Q: The target is a histidine phosphatase family protein from Rhodobacterales.

Target sequence: MEKKQAQDLIARLSYIRPDGAYSSPYLRALDTIRPFCDSAGLDIQTDPDLAERQLKPFDLWLPFDELIHHLRLSFENWDYKMEGGEPLNDTQRRALRGLRKIAQSNFERPIVAAHGNLIATVLGAIDPDFGFEQWRAMKNPHLYALSYQQDQLRGFEDIG

Starting nanobody, numbered sequentially: QVQLQESGGGLVQAGGSLRLSCTASGRTSGIKEMGWFRQAPGKEREFVATVLWNNGNTDYADSVKGRFTISRDNAKNTVYLQMNSLKPEDTAVYYCAATDSVFLTKPKDADYWGQGTQVTVSS

Backbone model:
């Protein structure tokens, strides 16, 4: 993340005033919110349920256009997977499990650092139109606000 | 206003099969998840199976995995529960449930309930 993007994120998160922090265990997700969390005195709790969707085995190399082809197939059929990979439906199941644990916490406004495919699976559970093009259009970082009624997740807003 | 109507319950011998149906009517466009719960006499209502409406992702209670299959027909606003290899401990009233949320594994998660249908498995 560029220094300007990190400073912009800190300002945006400071305006939101989160009271708790969760993240994927992968360093790239942790590092997205760590500067804000350090300055705000928030401990980051990690959860493997928030880890990115594994499209392919880690040691398999594919050209970029082939990766995009498999990503398109994944959003056309959420049970689709490459050998050794994870289908979007499995990612969605664990992501919702992870969010359920967060919803049961004592925090009023937790932040969650995660990844593009994982986020798309959550938003796609809420909005059937959230698919490949919406995933591809995500910024780095990109903020979404999830709307709760009591402890039930009811919707989301794209806040950029 | 959402109304859920179950059907397909009955009496069956152990090892047998039944298929339950639940049809949603009314303002159904907000429903994001539908599923089944059951309640045996003297016990609390418990989760059985659920399916997310948008992409058909499913989840099951451990006690029914491999024996029960939930499916959906979005055009008919209907979910099905195929129950195979039935055991006497599956005897219960089965309730259809639905929610406008993406969590439906506890009775309190449901926004809407059906009236229930009795399933009795004889030994």
């Amino acid at each position: 993340m560029e220094k300007k993007q990190a400073q912009d994120l800190i300002a945006r998160l400071s305006y939101i005033r989160p009271d708790g922090a969760y993240s994927s265990p992968y360093l790239r997700a942790l590092d997205t919110i760590r500067p804000f969390c350090d300055s705000a005195g928030l401990d980051i709790q990690t959860d493997p349920d928030l880890a990115e969707r594994q499209l392919k085995p880690f040691d398999l190399w594919l050209p970029f256009d082939e990766l995009i082809h498999h990503l398109r197939l994944s959003f056309e059929n959420w049970d689709y997977k490459m050998e050794g990979g994870e289908p979007l439906n499995d990612t969605q199941r664990r992501a919702l499990r992870g969010l359920r644990k967060i919803a049961q916490s004592n925090f009023e406004r937790p932040i969650v650092a995660a990844h593009g495919n994982l986020i798309a699976t959550v938003l796609g559970a809420i909005d059937p139109d959230f698919g490949f093009e919406q995933w591809r259009a995500m910024k780095n970082p990109h903020l979404y606000a999830l709307s709760y009624q009591q402890d039930q997740l009811r919707g989301f807003e794209d806040i950029g | 206003q959402v109304q859920l109507q179950e059907s397909g319950g009955g009496l069956v011998q152990a090892g047998g099969s039944l298929r339950l149906s639940c049809t949603a009517s009314g303002r159904t466009s907000g429903i994001k998840e539908m599923g089944w719960f059951r309640q045996a006499p003297g016990k609390e209502r418990e989760f059985v199976a659920t399916v997310l409406w948008n992409n058909g992702n499913t989840d099951y209670a451990d006690s029914v995995k491999g024996r029960f299959t939930i499916s959906r027909d979005n055009a008919k606003n209907t979910v099905y529960l195929q129950m195979n290899s039935l055991k006497p401990e599956d005897t219960a009233v089965y309730y259809c449930a639905a929610t406008d949320s993406v969590f439906l594994t506890k009775p309190k998660d449901a926004d809407y309930w059906g009236q229930g249908t009795q399933v009795t498995v004889s030994s």

A: All structures and outcomes here come from computation, not from experiment.

Q: Each trial alters the best binder so far, called the reference. Evaluate aspartate 100 to tyrosine: better binder, worse, or equivalent?

A: Far worse, by prediction, so the start remains the reference. Binder Asp100 only grazes target Arg154, yet with tyrosine the binder has no reliable placement. So faint a contact doesn't explain the loss; the aspartate may help shape its loop, CDR3.

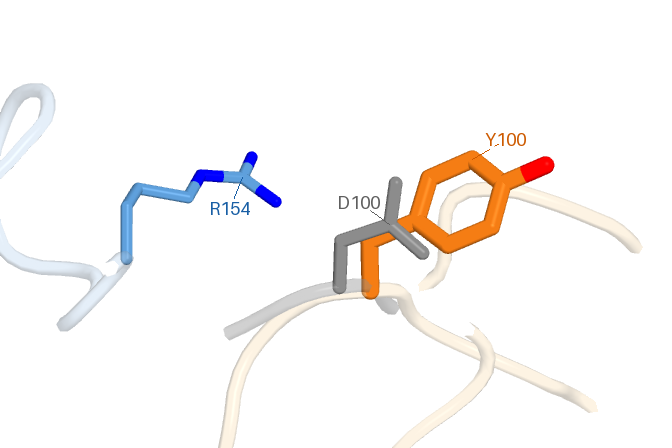
Aspartate 100 to tyrosine beside target Arg154, with the old side chain gray, the new one orange and the target's residues blue. These views use one predicted model apiece and draw its polar contacts as dashes; the text follows the consensus of the predictions, so the two can differ.

Q: Asparagine 54 to phenylalanine with phenylalanine 103 to tryptophan would impair recognition. True?

A: True, predicted recognition suffers greatly. In CDR2, binder Asn54 hydrogen-bonds to the backbone of target Gly124 and Ala125. In CDR3, Phe103 nestles among target Leu96, Leu99, Arg100, Gln152 and Leu153. The variant has no dependable pose. Lost hydrogen bonds or added bulk could be responsible, but neither swap is isolated.

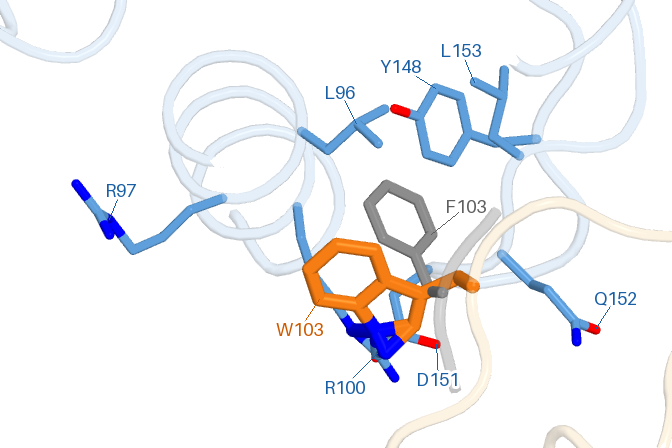
Phenylalanine 103 to tryptophan among target Leu96, Arg100, Gln152 and Leu153.

Q: Does aspartate 109 to tyrosine give the target a stronger partner than the reference?

A: No, a far weaker one is predicted. Asp109, in the binder's CDR3, forms a salt bridge with target Arg100 and a backbone hydrogen bond to target Gln152. Tyrosine leaves the binding arrangement uncertain, plausibly because a large neutral ring cannot balance the arginine's charge.

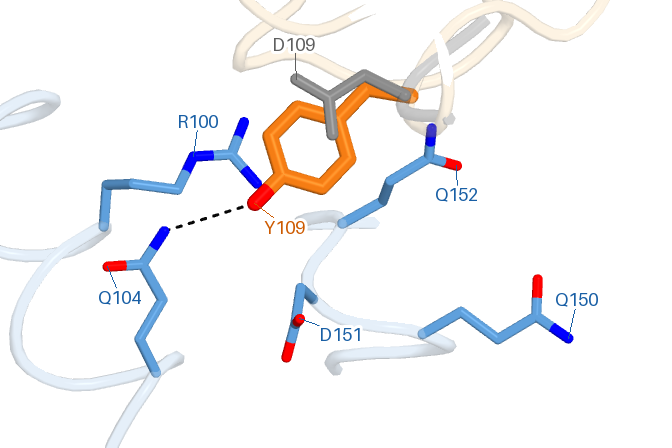
Aspartate 109 to tyrosine near target Arg100, Gln104, Asp151 and Gln152.

Q: Is threonine 58 to isoleucine, together with aspartate 109 to tyrosine, a gain or a loss?

A: A large predicted loss, again without a trustworthy pose. Binder Thr58, in CDR2, bonds to target Arg93 through its backbone, which isoleucine could in principle also do. The swap at 109 is damaging alone, and isoleucine evidently doesn't rescue it.

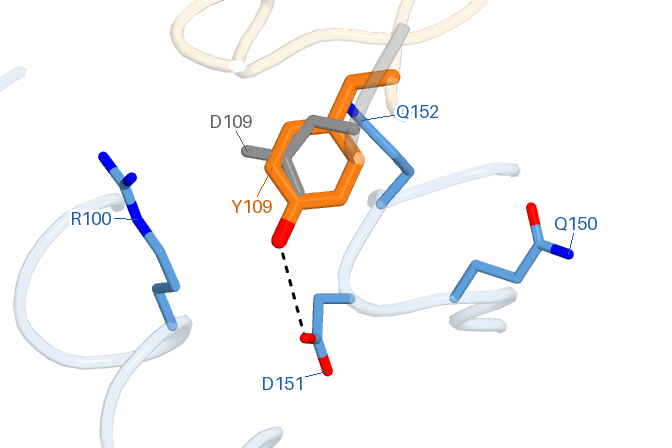
Aspartate 109 to tyrosine with target Arg100, Gln150, Asp151 and Gln152.

Q: Would you expect phenylalanine 103 to tyrosine to help the binder engage?

A: Yes, it is predicted to help, and this becomes the reference. The ring still rests against target Leu96, Arg100 and Gln152, and now hydrogen-bonds to target Tyr148 and the backbone of Leu96 and Arg100. Binder Leu52 loses touch with target Gln92. The hydroxyl seems to suit a site where polar groups border a greasy surface.

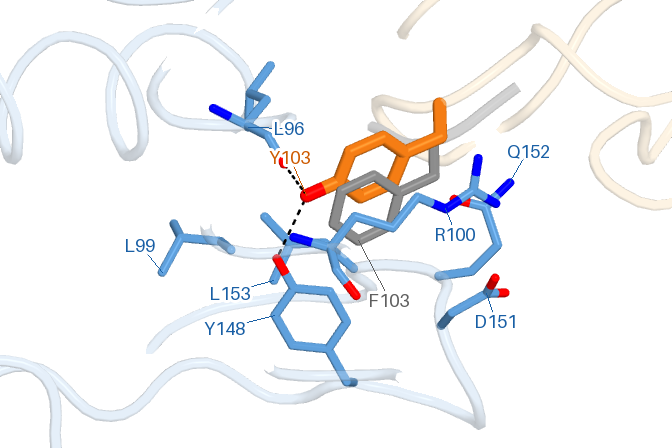
Phenylalanine 103 to tyrosine among target Leu96, Arg100, Tyr148 and Gln152.

Q: Evaluate aspartate 109 to tryptophan: better, worse, or equivalent?

A: A far worse binder in the model, with no settled placement. Like tyrosine, tryptophan removes the charge that pairs with target Arg100 and adds bulk. Binder Asp109 appears worth keeping even though it sits near the similarly charged target Asp151.

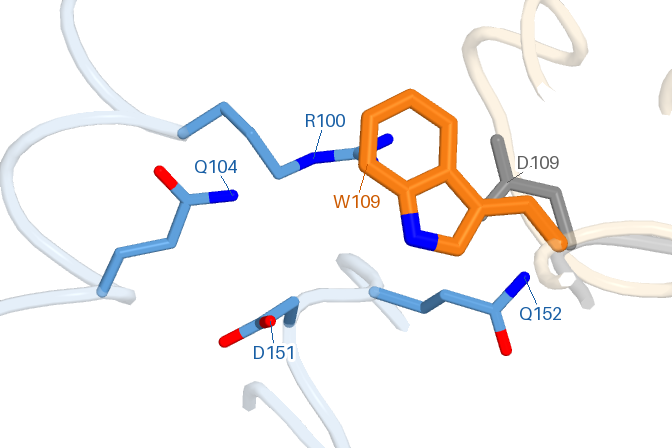
Aspartate 109 to tryptophan beside target Arg100, Gln104, Asp151 and Gln152.

Q: Asparagine 57 to serine would impair recognition. True?

A: True, and the predicted damage is large. In CDR2, serine keeps hydrogen bonds to target Gln92 and Arg93 but loses the one to the backbone of target Asn89. Farther off, binder Asp109 loses its bond to target Gln152, and binder Asp111 its salt bridge with target Arg154. New contacts with target Arg93 don't compensate. The shorter side chain may shift how the whole binder sits.

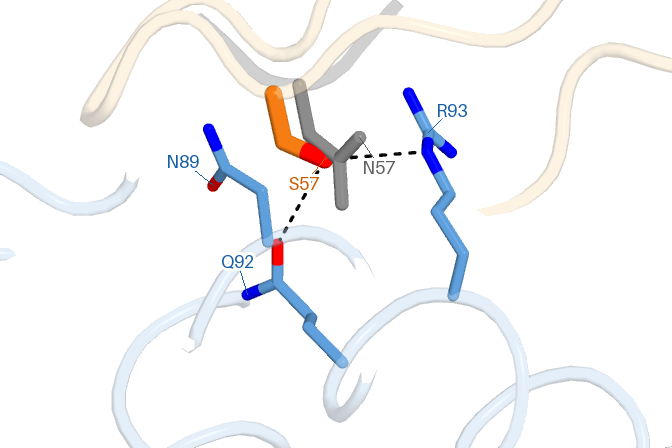
Asparagine 57 to serine with target Asn89, Gln92 and Arg93.

Q: Does glycine 56 to tyrosine plus lysine 106 to arginine make a stronger partner?

A: Yes, a stronger one by prediction, and both swaps enter the reference. Binder Gly56, in CDR2, has no lasting contact, and tyrosine only brushes target Asn89. In CDR3, Lys106 skims target Gln104, whereas arginine forms a salt bridge with target Asp151 and lies against target Arg100 despite their like charges. Binder Glu33 also gains a salt bridge with target Arg93, while binder Thr58 and Ser101 give up contacts. Arginine looks the likelier contributor, but this trial cannot separate the swaps.

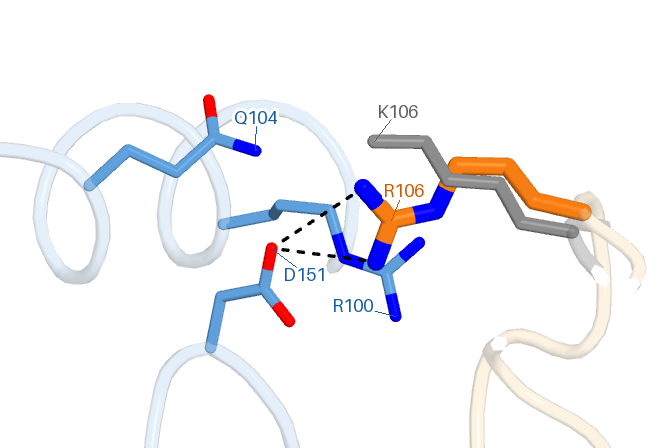
Lysine 106 to arginine near target Arg100, Gln104 and Asp151.

Q: Is serine 101 to alanine a gain or a loss?

A: Seemingly a wash in the model, so serine stays. Binder Ser101, in CDR3, hydrogen-bonds to the backbone of target Leu153 and leans on target Arg154. Alanine keeps the packing, and binder Val102 picks up a backbone bond with Leu153, which may make up for the missing hydroxyl.

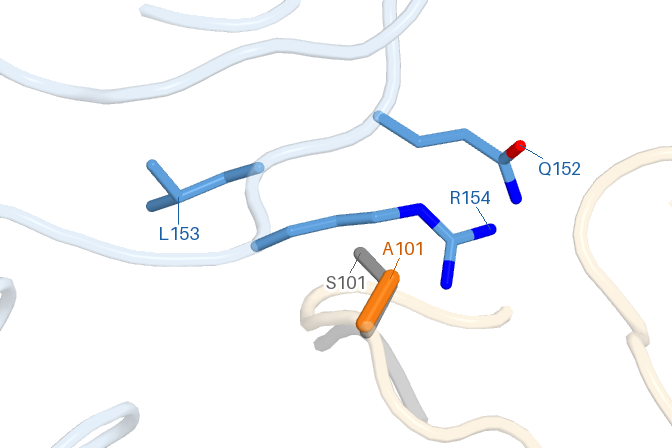
Serine 101 to alanine beside target Gln152, Leu153 and Arg154.

Q: Would you expect leucine 52 to isoleucine to help?

A: Yes, predicted engagement improves, and isoleucine joins the reference. This CDR2 side chain trades its contact with target Ala125 for one with target Arg93. Branching nearer the backbone may fit better against the arginine's hydrocarbon stretch.

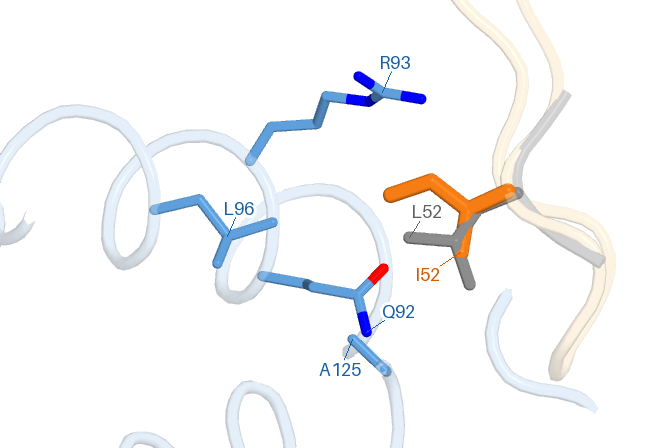
Leucine 52 to isoleucine among target Gln92, Arg93, Leu96 and Ala125.

Q: Evaluate threonine 58 to glutamate with tyrosine 103 to glutamate: better, worse, or equivalent?

A: Worse, as computed. Either residue at binder position 58 hardly reaches target Arg93. In the current reference, binder Tyr103 lies across target Leu96, Arg97 and Arg100. Glutamate gains a salt bridge with Arg100 but drops Arg97, and binder Thr105 and Arg106 lose their bonding and packing, respectively, with Arg100. The charge pair may not repay the lost ring, though the swaps aren't separated.

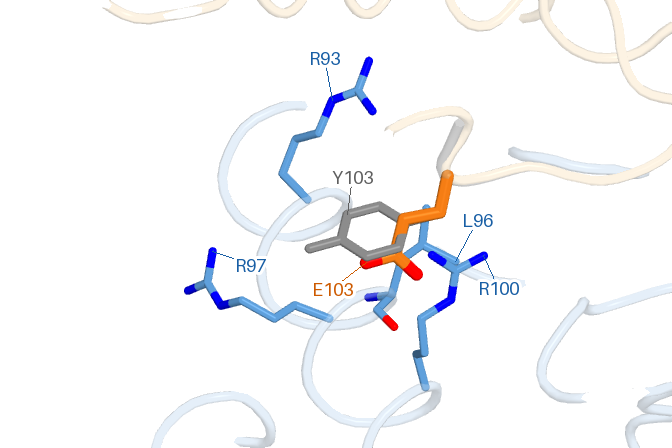
Tyrosine 103 to glutamate with target Arg93, Leu96, Arg97 and Arg100.

Q: Glutamate 33 to isoleucine with asparagine 54 to serine would impair recognition. True?

A: True, modelled recognition falls sharply. Isoleucine removes the salt bridge from the binder's CDR1 to target Arg93 and finds no stable contact. Binder Ser54 still bonds to the backbone of target Gly124, but no longer to Ala125. Binder Ile52 also comes away from Arg93. Either swap could account for the decline.

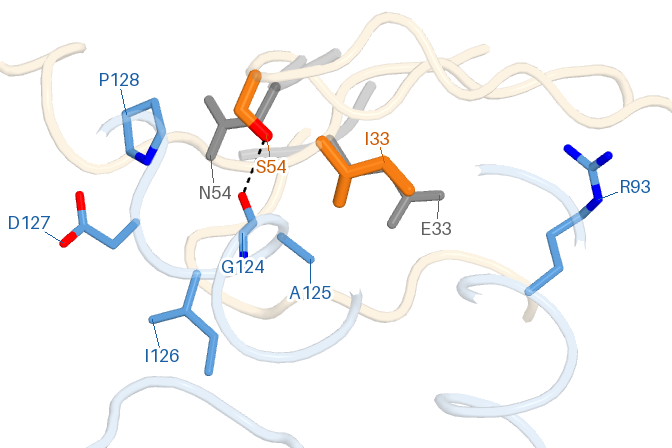
Glutamate 33 to isoleucine and asparagine 54 to serine, with target Arg93, Gly124, Ala125 and Pro128.

Q: Does threonine 50 to aspartate give the target a stronger partner?

A: No, a far weaker one is predicted. Binder Thr50, in CDR2, scarcely meets target Arg93, and aspartate forms a salt bridge with it. But other contacts reshuffle: binder Asp59 leaves Arg93, binder Asn55 loses its bond to target Trp78, and binder Tyr103 leaves target Arg97. The cause is unclear; perhaps another acid overcrowds an arginine already served by binder Glu33 and Asp59.

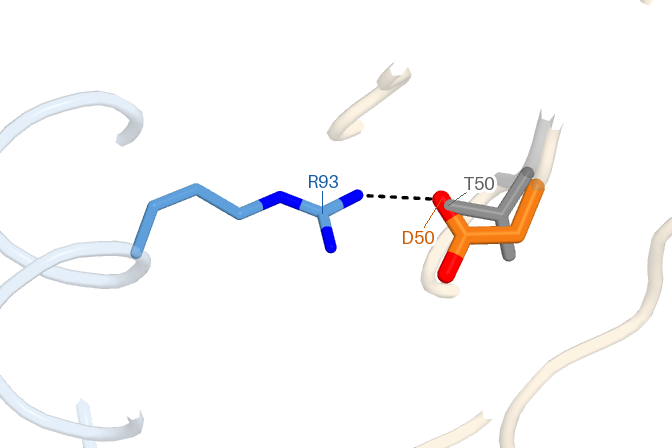
Threonine 50 to aspartate beside target Arg93.

Q: Is tyrosine 103 to lysine with aspartate 111 to serine a gain or a loss?

A: A heavy predicted loss, with no credible placement. Lysine replaces a packed ring with a positive charge where target Arg97 and Arg100 would be its neighbours. Serine cannot keep the salt bridge from CDR3 to target Arg154. Both plausibly hurt on this arginine-rich surface.

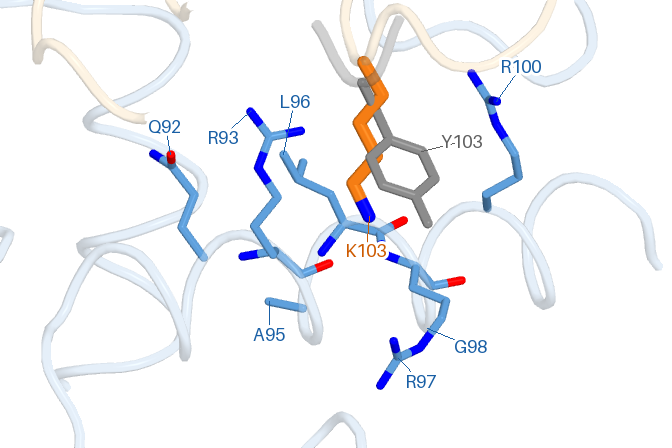
Tyrosine 103 to lysine, laid onto the reference's pose, near target Leu96, Arg97 and Arg100.

Q: Would you expect arginine 106 to leucine to help?

A: No, it is expected to hinder engagement. Leucine makes no persistent contact, giving up the salt bridge with target Asp151 and the packing against target Arg100. Binder Tyr103 loses some contacts too. This lone swap supports a real contribution from the arginine, probably through both reach and charge.

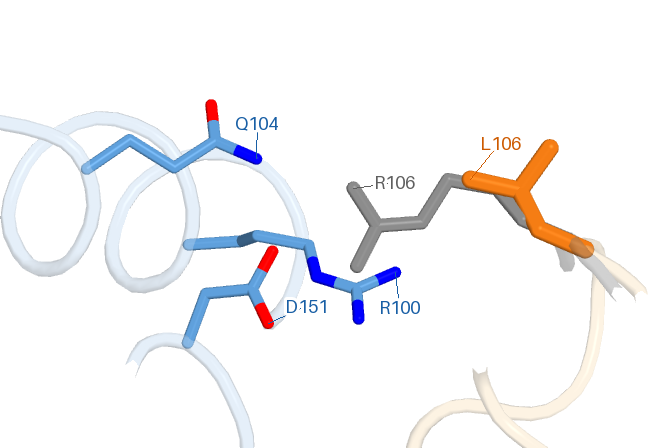
Arginine 106 to leucine with target Arg100, Gln104 and Asp151.

Q: Evaluate tyrosine 103 to tryptophan with aspartate 111 to lysine: better, worse, or equivalent?

A: Far worse, by prediction. Tryptophan keeps tyrosine's contacts with target Leu96, Arg97 and Arg100. Lysine loses the salt bridge with target Arg154, which pairs with binder Asp100 instead, and binder Ser101 loses its bond to target Leu153. The charge reversal is the more obvious suspect, but tryptophan isn't cleared.

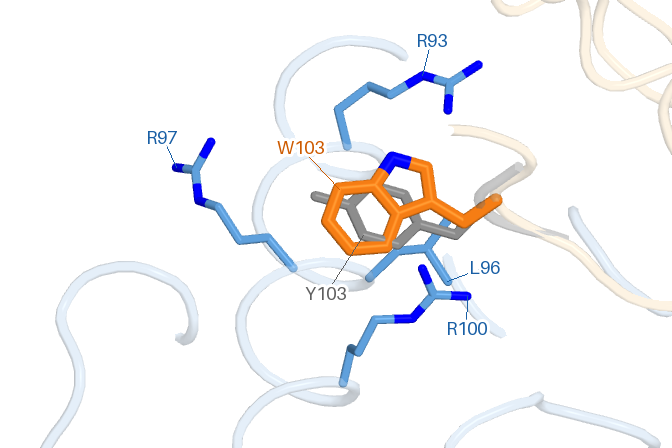
Tyrosine 103 to tryptophan beside target Arg93, Leu96, Arg97 and Arg100.

Q: Threonine 105 to tyrosine would impair recognition. True?

A: Not true; predicted recognition stays about steady, and the reference keeps threonine. This CDR3 position exchanges a hydrogen bond to target Arg100 for one to target Arg93, apparently an even trade.

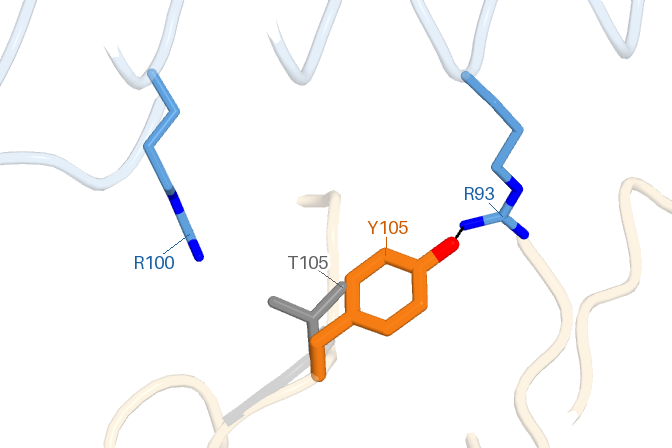
Threonine 105 to tyrosine with target Arg93 and Arg100.

Q: Does tyrosine 103 to arginine with aspartate 109 to phenylalanine make a stronger partner?

A: No, a far weaker one in the model, with no reliable pose. Both original residues engage target Arg100. The swaps introduce a like charge and remove its acidic partner, which probably disfavors binding, though their shares are unknown.

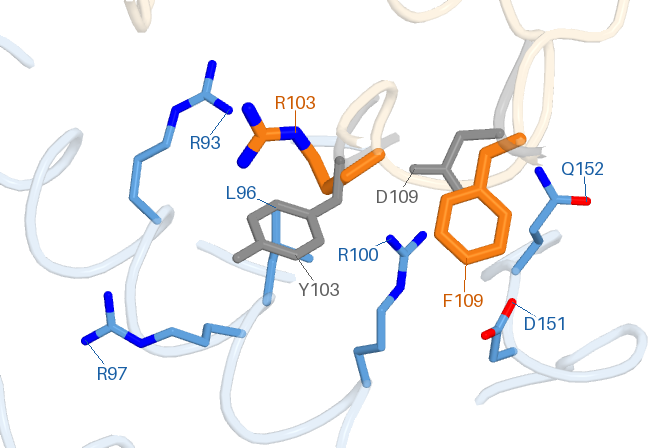
Tyrosine 103 to arginine and aspartate 109 to phenylalanine, laid onto the reference's pose, near target Leu96, Arg100, Asp151 and Gln152.

Q: Which design comes out best overall?

A: The one carrying leucine 52 to isoleucine, glycine 56 to tyrosine, phenylalanine 103 to tyrosine and lysine 106 to arginine. It is predicted to bind far better than the start, with a confidently modelled interface.

Its sequence: QVQLQESGGGLVQAGGSLRLSCTASGRTSGIKEMGWFRQAPGKEREFVATVIWNNYNTDYADSVKGRFTISRDNAKNTVYLQMNSLKPEDTAVYYCAATDSVYLTRPKDADYWGQGTQVTVSS

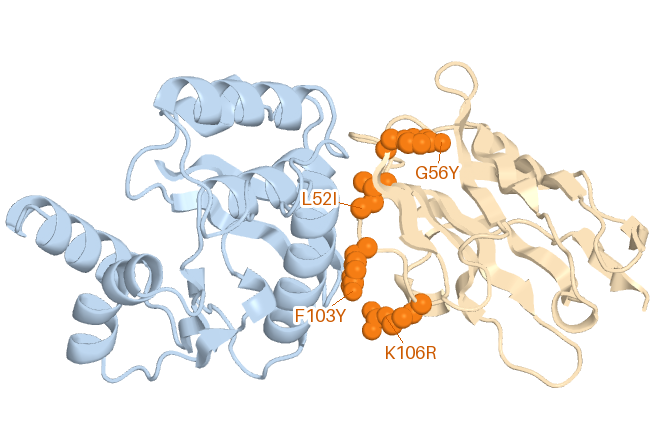
The whole final complex, with the target pale blue, the binder pale orange and the side chains that differ from the start as orange spheres.

Q: What does this target want from a binder?

A: The predictions favor well-placed acids facing its arginines: binder Glu33 for target Arg93, Asp109 for target Arg100, and Asp111 for target Arg154. The evidence is firmest for Asp109, the only one of these changed alone. At binder position 106, they favor arginine, which reaches target Asp151.

Along the target helix from Arg93 to Arg100, they favor packing from the binder's branched Ile52 and aromatic Tyr103. The hydrogen bond that tyrosine first makes to target Tyr148 is absent from the final model, so it may be dispensable. In the binder's CDR2, they favor keeping Asn57 and, less certainly, Asn54, whose amides reach the target's backbone. Binder positions 101 and 105 tolerate the alternatives tried.

They disfavor aromatics at binder position 109, tyrosine at 100, serine at 57 and leucine at 106. Charged residues at 103 appear only in losing designs, though always with another swap. A new salt bridge is no guarantee either: aspartate at binder position 50 makes one, and predicted binding is far worse.